# An antibody Fv against an RNA-binding S4 domain protein

The target is an RNA-binding S4 domain protein from Actinomycetaceae.

Target sequence: MIEEFDVRLPIQLGQFVKLAGLTETGGQAREVIQEGWVRVNNEINTHRSAKLADGDVVDVRYPNGPRLMARVCEA

Starting Fv, with heavy (HC) and light (LC) chains each numbered sequentially: VH: QVQLVQSGAEVKKPGASVKVSCKASGYTFTFGLMHWVRQAPGQRLEWMGWINLDIGKPRYSQKFQDRVTITRDTSTTTAYMELSSLRSEDTAVYYCALLRPSDGGTVLNIWGQGTMVTVSS VL: DIVMTQSPDSLAVSLGERATINCKSSQSYEGQKILGKLVAWYQQKPGQPPNLLIYWLSTRASGVPDRFSGSGSGTDFTLTISSLQAEDVAVYYCHQVGPGSATFGGGTKVEIK

Co-folded model of the target and the binder:
Amino acid sequence: MIEEFDVRLPIQLGQFVKLAGLTETGGQAREVIQEGWVRVNNEINTHRSAKLADGDVVDVRYPNGPRLMARVCEA
Amino acid sequence: QVQLVQSGAEVKKPGASVKVSCKASGYTFTFGLMHWVRQAPGQRLEWMGWINLDIGKPRYSQKFQDRVTITRDTSTTTAYMELSSLRSEDTAVYYCALLRPSDGGTVLNIWGQGTMVTVSS
Amino acid sequence: DIVMTQSPDSLAVSLGERATINCKSSQSYEGQKILGKLVAWYQQKPGQPPNLLIYWLSTRASGVPDRFSGSGSGTDFTLTISSLQAEDVAVYYCHQVGPGSATFGGGTKVEIK
């Protein structure tokens, strides 16, 4: 099951990853995204400023760690 | 089943370079970091670096960053580690190891068989 | 780079008794609830590559017996073997991963007393 988060759009990937608790800080979000550990709709995205749309699924996979997922829902 | 098969043992002289290959088979396309780790006889594991197989981005330990180059070839699913300016203390078994996240949060961690590199005069 | 200091260097434990291995990192990652928990434990037997036991601090890898458990917080991490078996004789390594780096501990040789 993928947890849904109601957000105002547009929202950037780095902002959403932090807001949804997939990382704990903005700096952490930048690093995780730039390392290629994040997918949006099952495609790798290394751009923290990428804009997300309603229904987008963000998927963060940590090496030796958890897989965390969240869905963007327009508020 | 994912398997990692490494190239064969090498004997090198000081000052030379060695390039070890690591071929992944049993293709599953997910996130993965190919780590390179060495172990001198009777000694601890040392992390040398990794490459993100999806985006091709390498990262190196500070100890090795001036001498190691890690690359990959996506068409053959093969990673490479090249260590230059070899010294006798570089005599070790060199391992590749693949991290591949899977659905449901399980992390797969597959190790190659190891490649013995001997550096001697 | 983060340094992982593992103790003890060697440990002799009677069959069926508890073995405890400690690992300390020189620094924690910022945002410790996720990045600070990217700690793994490996088992290595002579002539073999390492084998993953524990990842994400406390999650057992597939096929790993219940007697192996991982714990810790901050900079201090522990592997526990609750009832040592003959097949557990090996060297054990902690390993921490983060953005841009990874580090192994120095290893702990576990033997039967």
């Amino acid at each position: 099951m993928i947890e849904e988060f109601d957000v105002r759009l547009p929202i950037q990937l780095g902002q959403f990853v932090k807001l949804a608790g997939l990382t704990e800080t903005g700096g952490q979000a930048r690093e995780v995204i730039q390392e290629g550990w994040v997918r949006v709709n099952n495609e790798i995205n290394t751009h923290r400023s990428a804009k997300l749309a309603d229904g987008d699924v963000v998927d963060v996979r940590y090496p030796n760690g958890p897989r965390l997922m969240a869905r963007v829902c327009e508020a | 089943q994912v398997q990692l098969v490494q190239s064969g043992a090498e004997v090198k002289k000081p000052g030379a370079s060695v390039k070890v290959s690591c071929k992944a088979s049993g293709y599953t396309f997910t996130f993965g970091l190919m780590h390179w780790v060495r172990q001198a006889p009777g000694q601890r594991l040392e992390w040398m670096g990794w490459i993100n197989l999806d985006i091709g981005k390498p990262r190196y330990s500070q100890k090795f960053q001036d001498r190691v180059t890690i690359t990959r070839d996506t068409s053959t699913t093969t990673a490479y580690m090249e260590l230059s300016s070899l010294r006798s203390e570089d005599t070790a078994v060199y391992y590749c190891a693949l991290l591949r996240p899977s659905d449901g949060g399980t992390v797969l961690n597959i190790w190659g068989q190891g490649t013995m590199v001997t550096v001697s005069s | 780079d983060i340094v992982m200091t593992q103790s003890p260097d060697s440990l002799a434990v009677s069959l069926g008794e508890r073995a405890t291995i400690n690992c300390k990192s020189s620094q924690s990652y910022e945002g410790q609830k996720i990045l600070g928990k990217l700690v793994a434990w490996y088992q290595q037997k002579p002539g073999q590559p390492p084998n993953l036991l524990i990842y994400w601090l406390s999650t057992r890898a597939s096929g790993v017996p219940d007697r192996f458990s991982g714990s810790g917080s901050g900079t201090d991490f522990t592997l526990t073997i609750s009832s040592l078996q003959a097949e557990d004789v090996a060297v054990y390594y902690c390993h921490q991963v983060g953005p841009g780096s990874a580090t192994f501990g120095g290893g702990t040789k576990v033997e039967i007393k």

All structures here are computed, and every verdict on binding comes from a prediction about the interface, not from a measurement.

## HC contacts with target N64 and E35

Step 1 is HC L99→Y, at a CDR-H3 leucine that rests against target N64. The variant ranks about level with the starting design, which remains the baseline. Tyrosine meets the same asparagine and finds no new partner, so the site seems to have room for a ring without rewarding it.

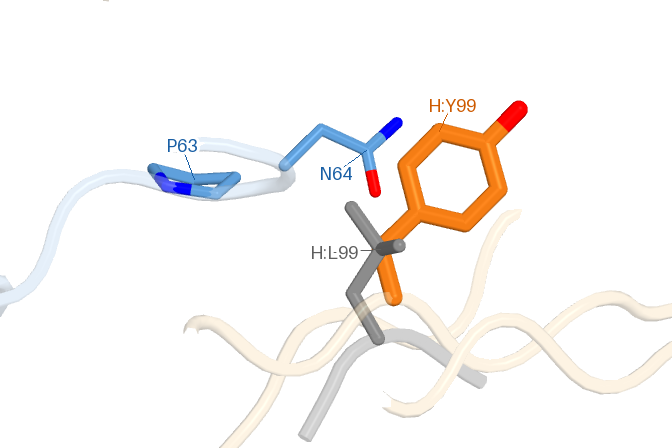
HC L99→Y beside target P63 and N64, with the old side chain in gray, the new one in orange and target residues in blue. Dashes in these pictures mark polar contacts in a single prediction; some don't hold up in repeat predictions, and the text doesn't count them.

Step 2, HC R59→N, replaces a CDR-H2 arginine that forms a salt bridge with target E35. Predicted affinity increases, and this becomes the baseline. The asparagine hydrogen-bonds to target E35 while HC K57 takes over the salt bridge, and LC I34 gains contact with target T23. The benefit may come from this rearrangement, which gives the glutamate both a neutral donor and a charged partner.

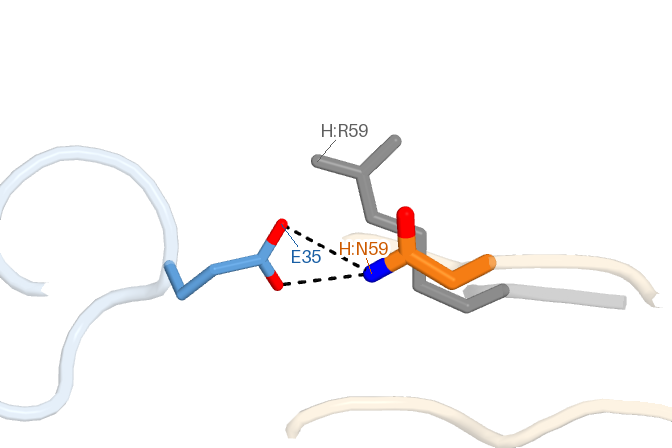
HC R59→N next to target E35.

## The LC loops

Step 3 makes LC Q32→G in CDR-L1, where the baseline glutamine only grazes target E24. It outperforms the baseline in silico and is carried forward. The glycine backbone hydrogen-bonds to target E24, and LC E30 settles against target T25, although LC K33 loses its packing with target E24 and LC W56 its backbone bond to target N64. Glycine's conformational freedom may help the loop present its main chain to the target.

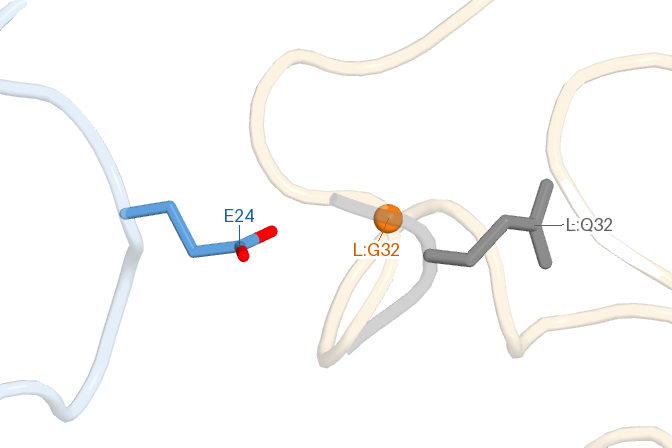
LC Q32→G next to target E24.

Step 4 is LC L35→K, at a leucine lying against target Q28 and Y62. The variant ranks far worse and is dropped. Lysine finds no stable partner, and nearby contacts vanish, those of LC E30 with target T25 and LC I34 with target L68. A charged tip is probably a poor substitute for a nonpolar side chain beside the tyrosine ring.

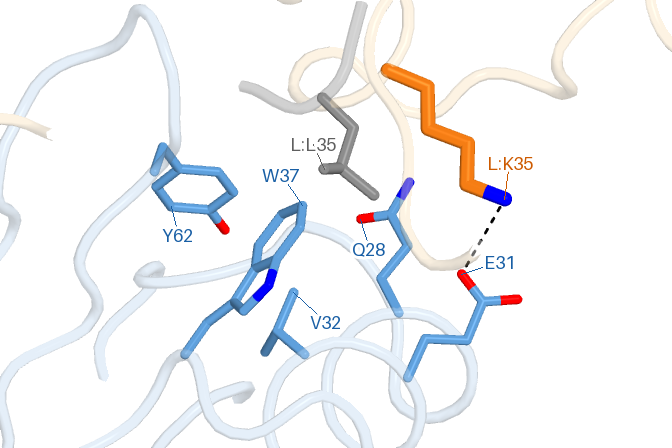
LC L35→K among target Q28, E31, V32, W37 and Y62.

In step 5, LC P99→H changes the CDR-L3 proline that leans on target E31. This is predicted to impair binding severely, so the baseline stands. Histidine hardly reaches the glutamate. LC L38 gains contact with target N64, but HC L99 and N109 lose theirs, and HC W50 leaves target W37. Losses on the other chain suggest that the compact, rigid proline helps seat the whole Fv.

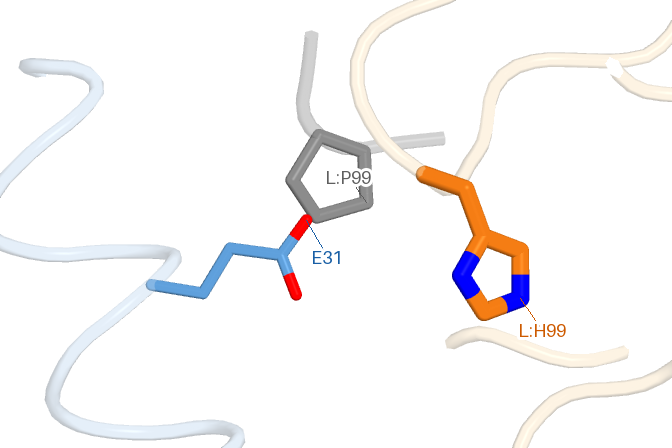
LC P99→H near target E31, with the old binder superposed on the new pose.

Step 6, LC V97→D, alters a CDR-L3 valine in faint contact with target W37. Predicted affinity decreases, and valine stays. The aspartate only brushes target P63 and N64, while LC W56 regains its backbone bond to the latter. The likely cost is a carboxylate partly shielded from water with no positive partner.

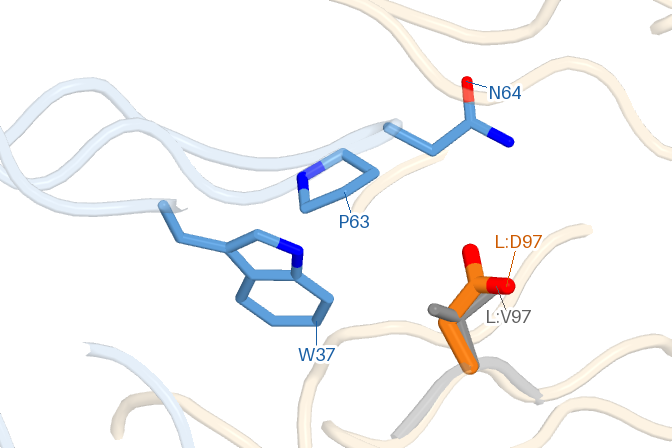
LC V97→D near target W37, P63 and N64.

## Around target R61, E35 and E24

Step 7 is HC P101→G, at a CDR-H3 proline set against target R61 and Y62. Predicted affinity is about unchanged, and the edit is not kept. Glycine skims target Y62 through G65, and HC N109 loses its hydrogen bond to target N64. The contacts do not explain why these losses cost so little.

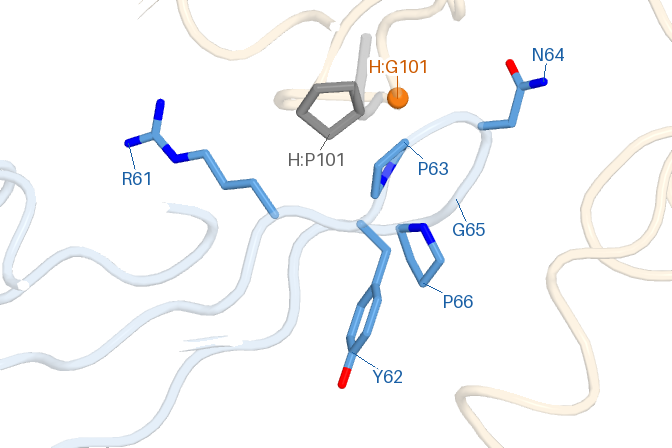
HC P101→G along target R61 through P66.

Step 8 combines HC K57→A / LC G32→K. In the baseline, HC K57 pairs with target E35 and the LC G32 backbone bonds to target E24. The pair underperforms by a wide margin in silico and is discarded. Alanine makes no lasting contact, the new lysine rests on target E24 without the backbone bond, and LC E30 and L35 come away from target T25 and Y62, respectively. The lost salt bridge, a disturbed CDR-L1 or both could be responsible.

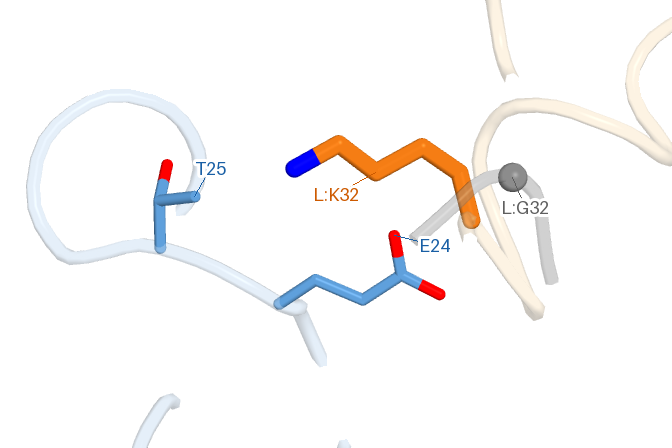
LC G32→K beside target E24 and T25.

Step 9 is HC F31→Y / I55→L. The phenylalanine lightly touches target R39 and R61, and the isoleucine sits on target T46. The ranking hardly moves, and the baseline stays. Tyrosine now lies against target R61 and leucine spans target I44 and T46, while LC I34 loses target L68. These conservative swaps appear to trade comparable contacts, though opposing effects could also cancel.

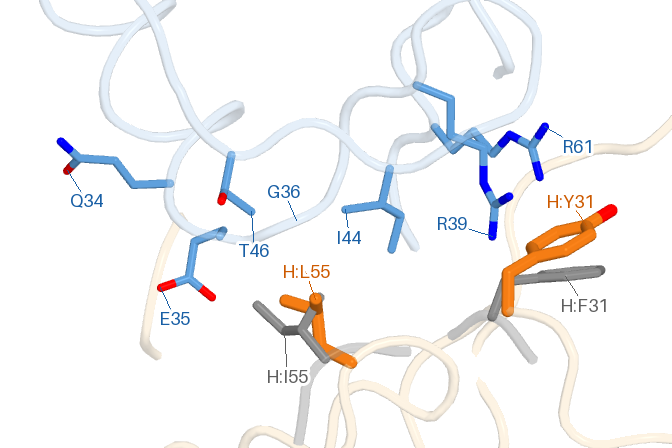
HC F31→Y / I55→L with target residues including R39, I44, T46 and R61.

Step 10, LC K33→R, changes a residue whose backbone hydrogen-bonds to target E24. It performs much like the baseline in silico and is not adopted. Arginine keeps that bond and adds packing and a salt bridge with the glutamate, but LC I34 loses its own backbone bond there and its contact with target L68. The gains and losses plausibly offset each other.

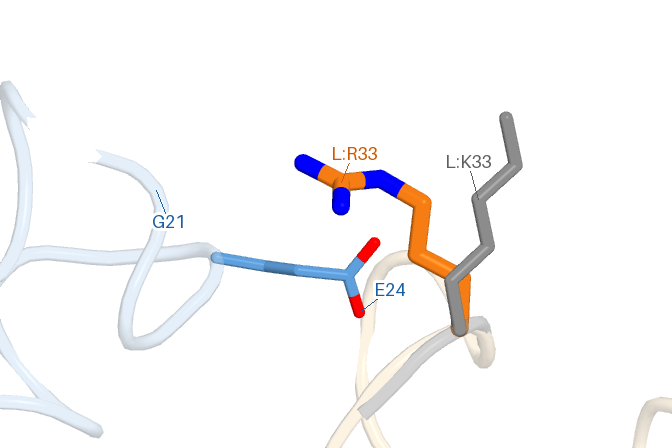
LC K33→R near target G21 and E24.

Step 11 makes HC L33→E, at a CDR-H1 leucine touching target P63. The variant ranks about the same, leaving the baseline in place. Glutamate keeps that contact and both packs against and hydrogen-bonds to target W37, while HC W50 gains a hydrogen bond to target E35. However, the new carboxylate lies close to target E35, and repulsion may cancel the benefit.

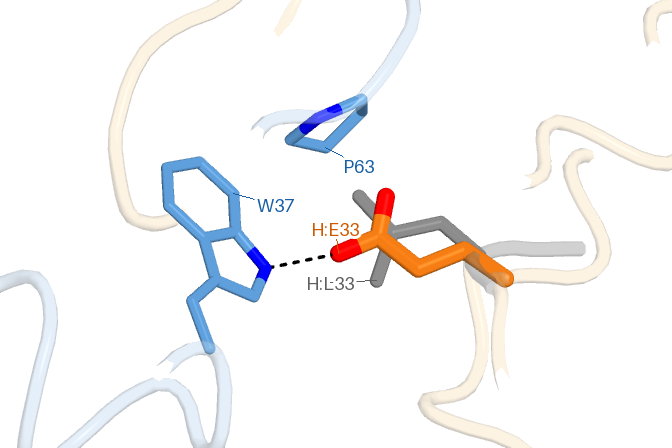
HC L33→E beside target W37 and P63.

Step 12 pairs HC D54→L / LC P99→H. The aspartate forms a salt bridge with target R39 and touches target I44, and the proline rests on target E31. Predicted affinity decreases sharply, and neither edit is kept. Leucine retains only the contact with target I44, and histidine has no consistent partner. The HC contacts lost in step 5 disappear again, so histidine could account for the drop, leaving the value of the salt bridge unknown.

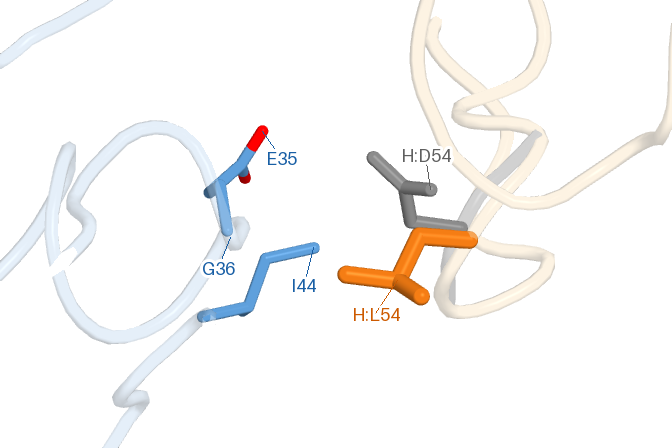
HC D54→L near target E35, G36 and I44, with the old binder superposed on the new pose.

## CDR-H3 and the target strand from G65 to R67

Step 13 is HC S102→R, at a serine joined to target G65 by a hydrogen bond between their backbones. It underperforms in silico and is set aside. Arginine holds no persistent contact. Although the original bond uses only main-chain atoms, a long side chain may keep the loop from lying close enough to form it.

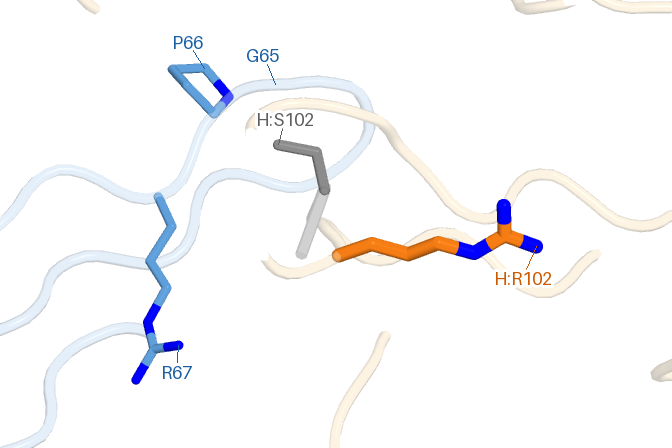
HC S102→R alongside target G65, P66 and R67.

Step 14, HC N59→R / S102→G, changes the asparagine bonded to target E35 and the serine bonded to target G65. The combination ranks worse and is dropped. Arginine reclaims the salt bridge with target E35, HC K57 shifts to the backbone of target Q34, and glycine loses hold of the strand. Undoing step 2 and loosening CDR-H3 are both plausible causes.

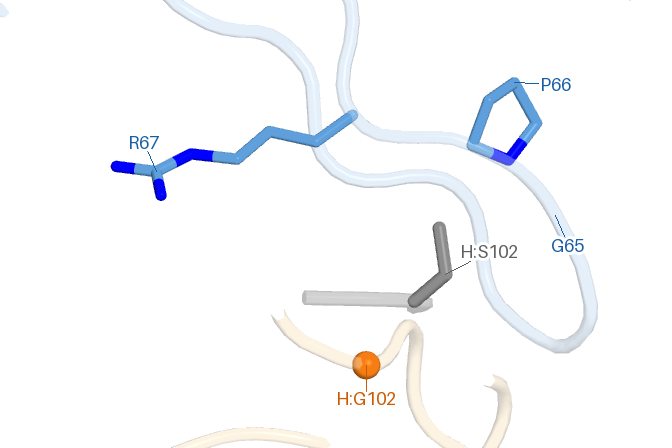
HC S102→G alongside target G65, P66 and R67.

Step 15 is HC D103→E / LC L35→W. The aspartate just reaches target R67, and the leucine lies against target Q28 and Y62. Together the edits are predicted to impair binding greatly, so the baseline holds. Yet glutamate gains a salt bridge with target R67, and tryptophan hydrogen-bonds to target Q28 while covering target V32, W37 and Y62. These contacts do not explain the result. Strain from the bulky indole is possible, but neither edit is tested alone.

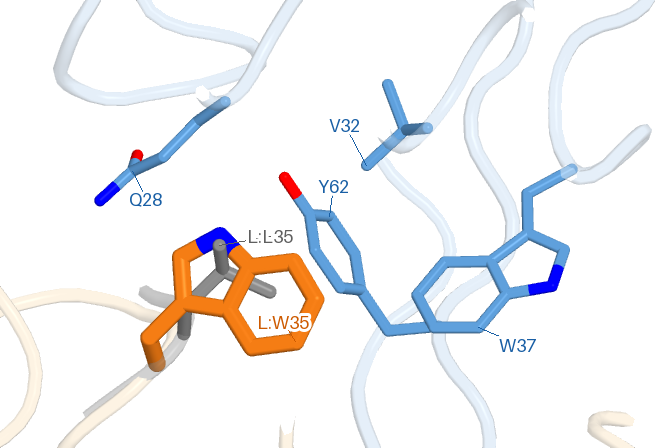
LC L35→W among target Q28, V32, W37 and Y62.

## Around target G36, W37 and Y62

Step 16 makes HC L33→D / N59→R, where the leucine touches target P63 and the asparagine hydrogen-bonds to target E35. The pair is predicted to improve binding and becomes the baseline. Aspartate hydrogen-bonds to target W37, and arginine takes the salt bridge with target E35 from HC K57. HC W50 also bonds to that glutamate, and HC N52 to the backbone of target G36. Being shorter than the glutamate of step 11, aspartate may reach the indole with less repulsion from target E35, and arginine may help balance the charge. The credit belongs to the pair.

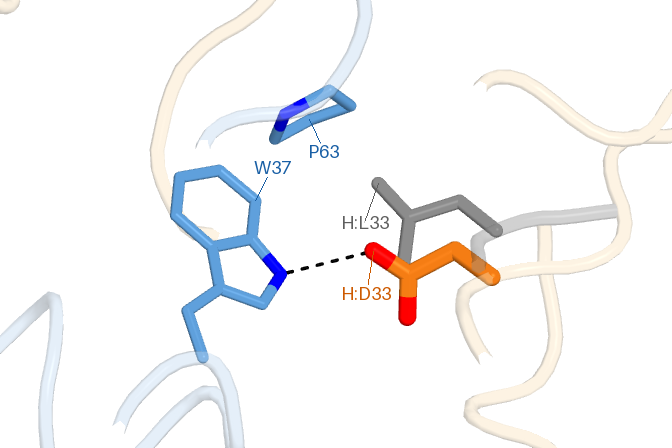
HC L33→D beside target W37 and P63.

Step 17, HC N52→S, shortens a CDR-H2 residue that hydrogen-bonds to the backbone of target E35 and G36. Predicted affinity decreases, and asparagine stays. Serine makes no dependable contact, and HC R100 loses its backbone bond to target N64, although HC V107 now touches that residue. The hydroxyl probably cannot span the gap that the amide bridges.

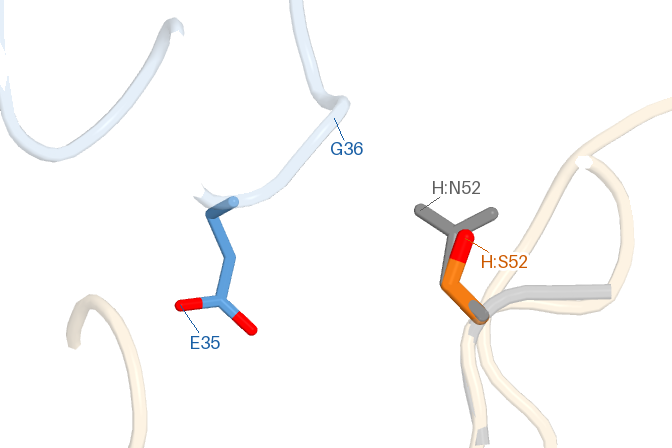
HC N52→S near target E35 and G36.

Step 18 is LC I34→T / V97→D. The isoleucine nestles against target T23, E24 and Y62, with a backbone bond to the glutamate, and the valine touches target P63. The variant ranks far worse and is not kept. Threonine adds a hydrogen bond to target E24 but packs only against target Y62, and aspartate stays on target P63. HC W50 and L99 lose target E35 and N64, respectively. Both edits make nonpolar contacts polar, which is probably costly. Step 6 implicates the aspartate, but the threonine's share is unknown.

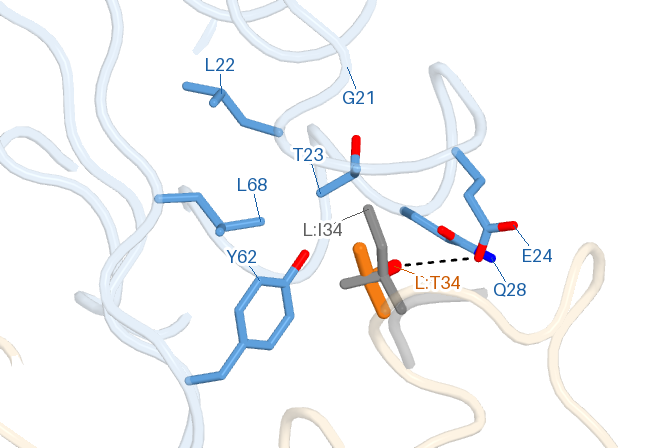
LC I34→T with target residues including T23, E24, Y62 and L68.

## The whole interface

The best design is the baseline from step 16, which ranks far better than the start and has a confidently predicted interface. It carries HC L33→D / LC Q32→G, with HC position 59 back at its original arginine.

Final sequence: VH: QVQLVQSGAEVKKPGASVKVSCKASGYTFTFGDMHWVRQAPGQRLEWMGWINLDIGKPRYSQKFQDRVTITRDTSTTTAYMELSSLRSEDTAVYYCALLRPSDGGTVLNIWGQGTMVTVSS VL: DIVMTQSPDSLAVSLGERATINCKSSQSYEGGKILGKLVAWYQQKPGQPPNLLIYWLSTRASGVPDRFSGSGSGTDFTLTISSLQAEDVAVYYCHQVGPGSATFGGGTKVEIK

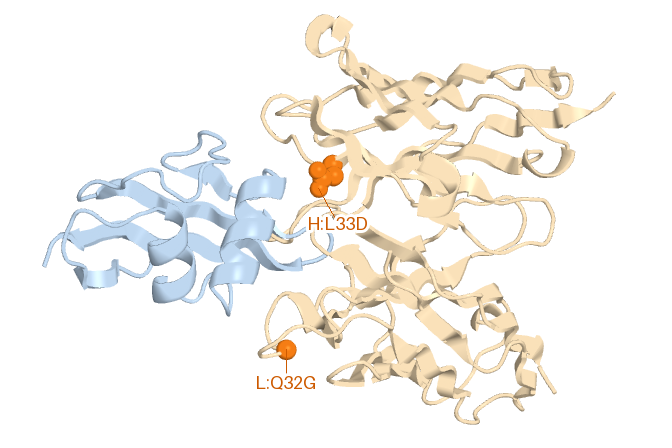
The final complex, with the target in pale blue, the binder in pale orange and the side chains that differ from the start as orange spheres.

Around target E35, G36 and W37, the predictions favor a polar HC network with side chains of suitable length. HC D33 and R59, as a pair, serve the tryptophan and the glutamate, HC W50 contacts both, and HC N52 reaches the target backbone where serine does not. Glutamate at HC 33 on its own brings no predicted gain.

Around target Q28, Y62 and P63, they favor medium-sized nonpolar side chains: leucine at LC 35, valine at LC 97 and, less certainly, isoleucine at LC 34. Proline is strongly preferred to histidine at LC 99, beside target E31. Small residues are favored where the binder's backbone does the bonding, with glycine at LC 32 facing target E24 and serine at HC 102 along target G65 to R67.

The predictions argue against lysine at LC 35, aspartate at LC 97 and arginine at HC 102, and, on paired evidence only, against tryptophan at LC 35 and lysine at LC 32. They are largely indifferent to the swaps tried at HC 31, 55, 99 and 101 and at LC 33. Overall, they favor side chains that fit while keeping neighboring loops seated, and an added salt bridge or extra packing does not by itself ensure higher predicted affinity.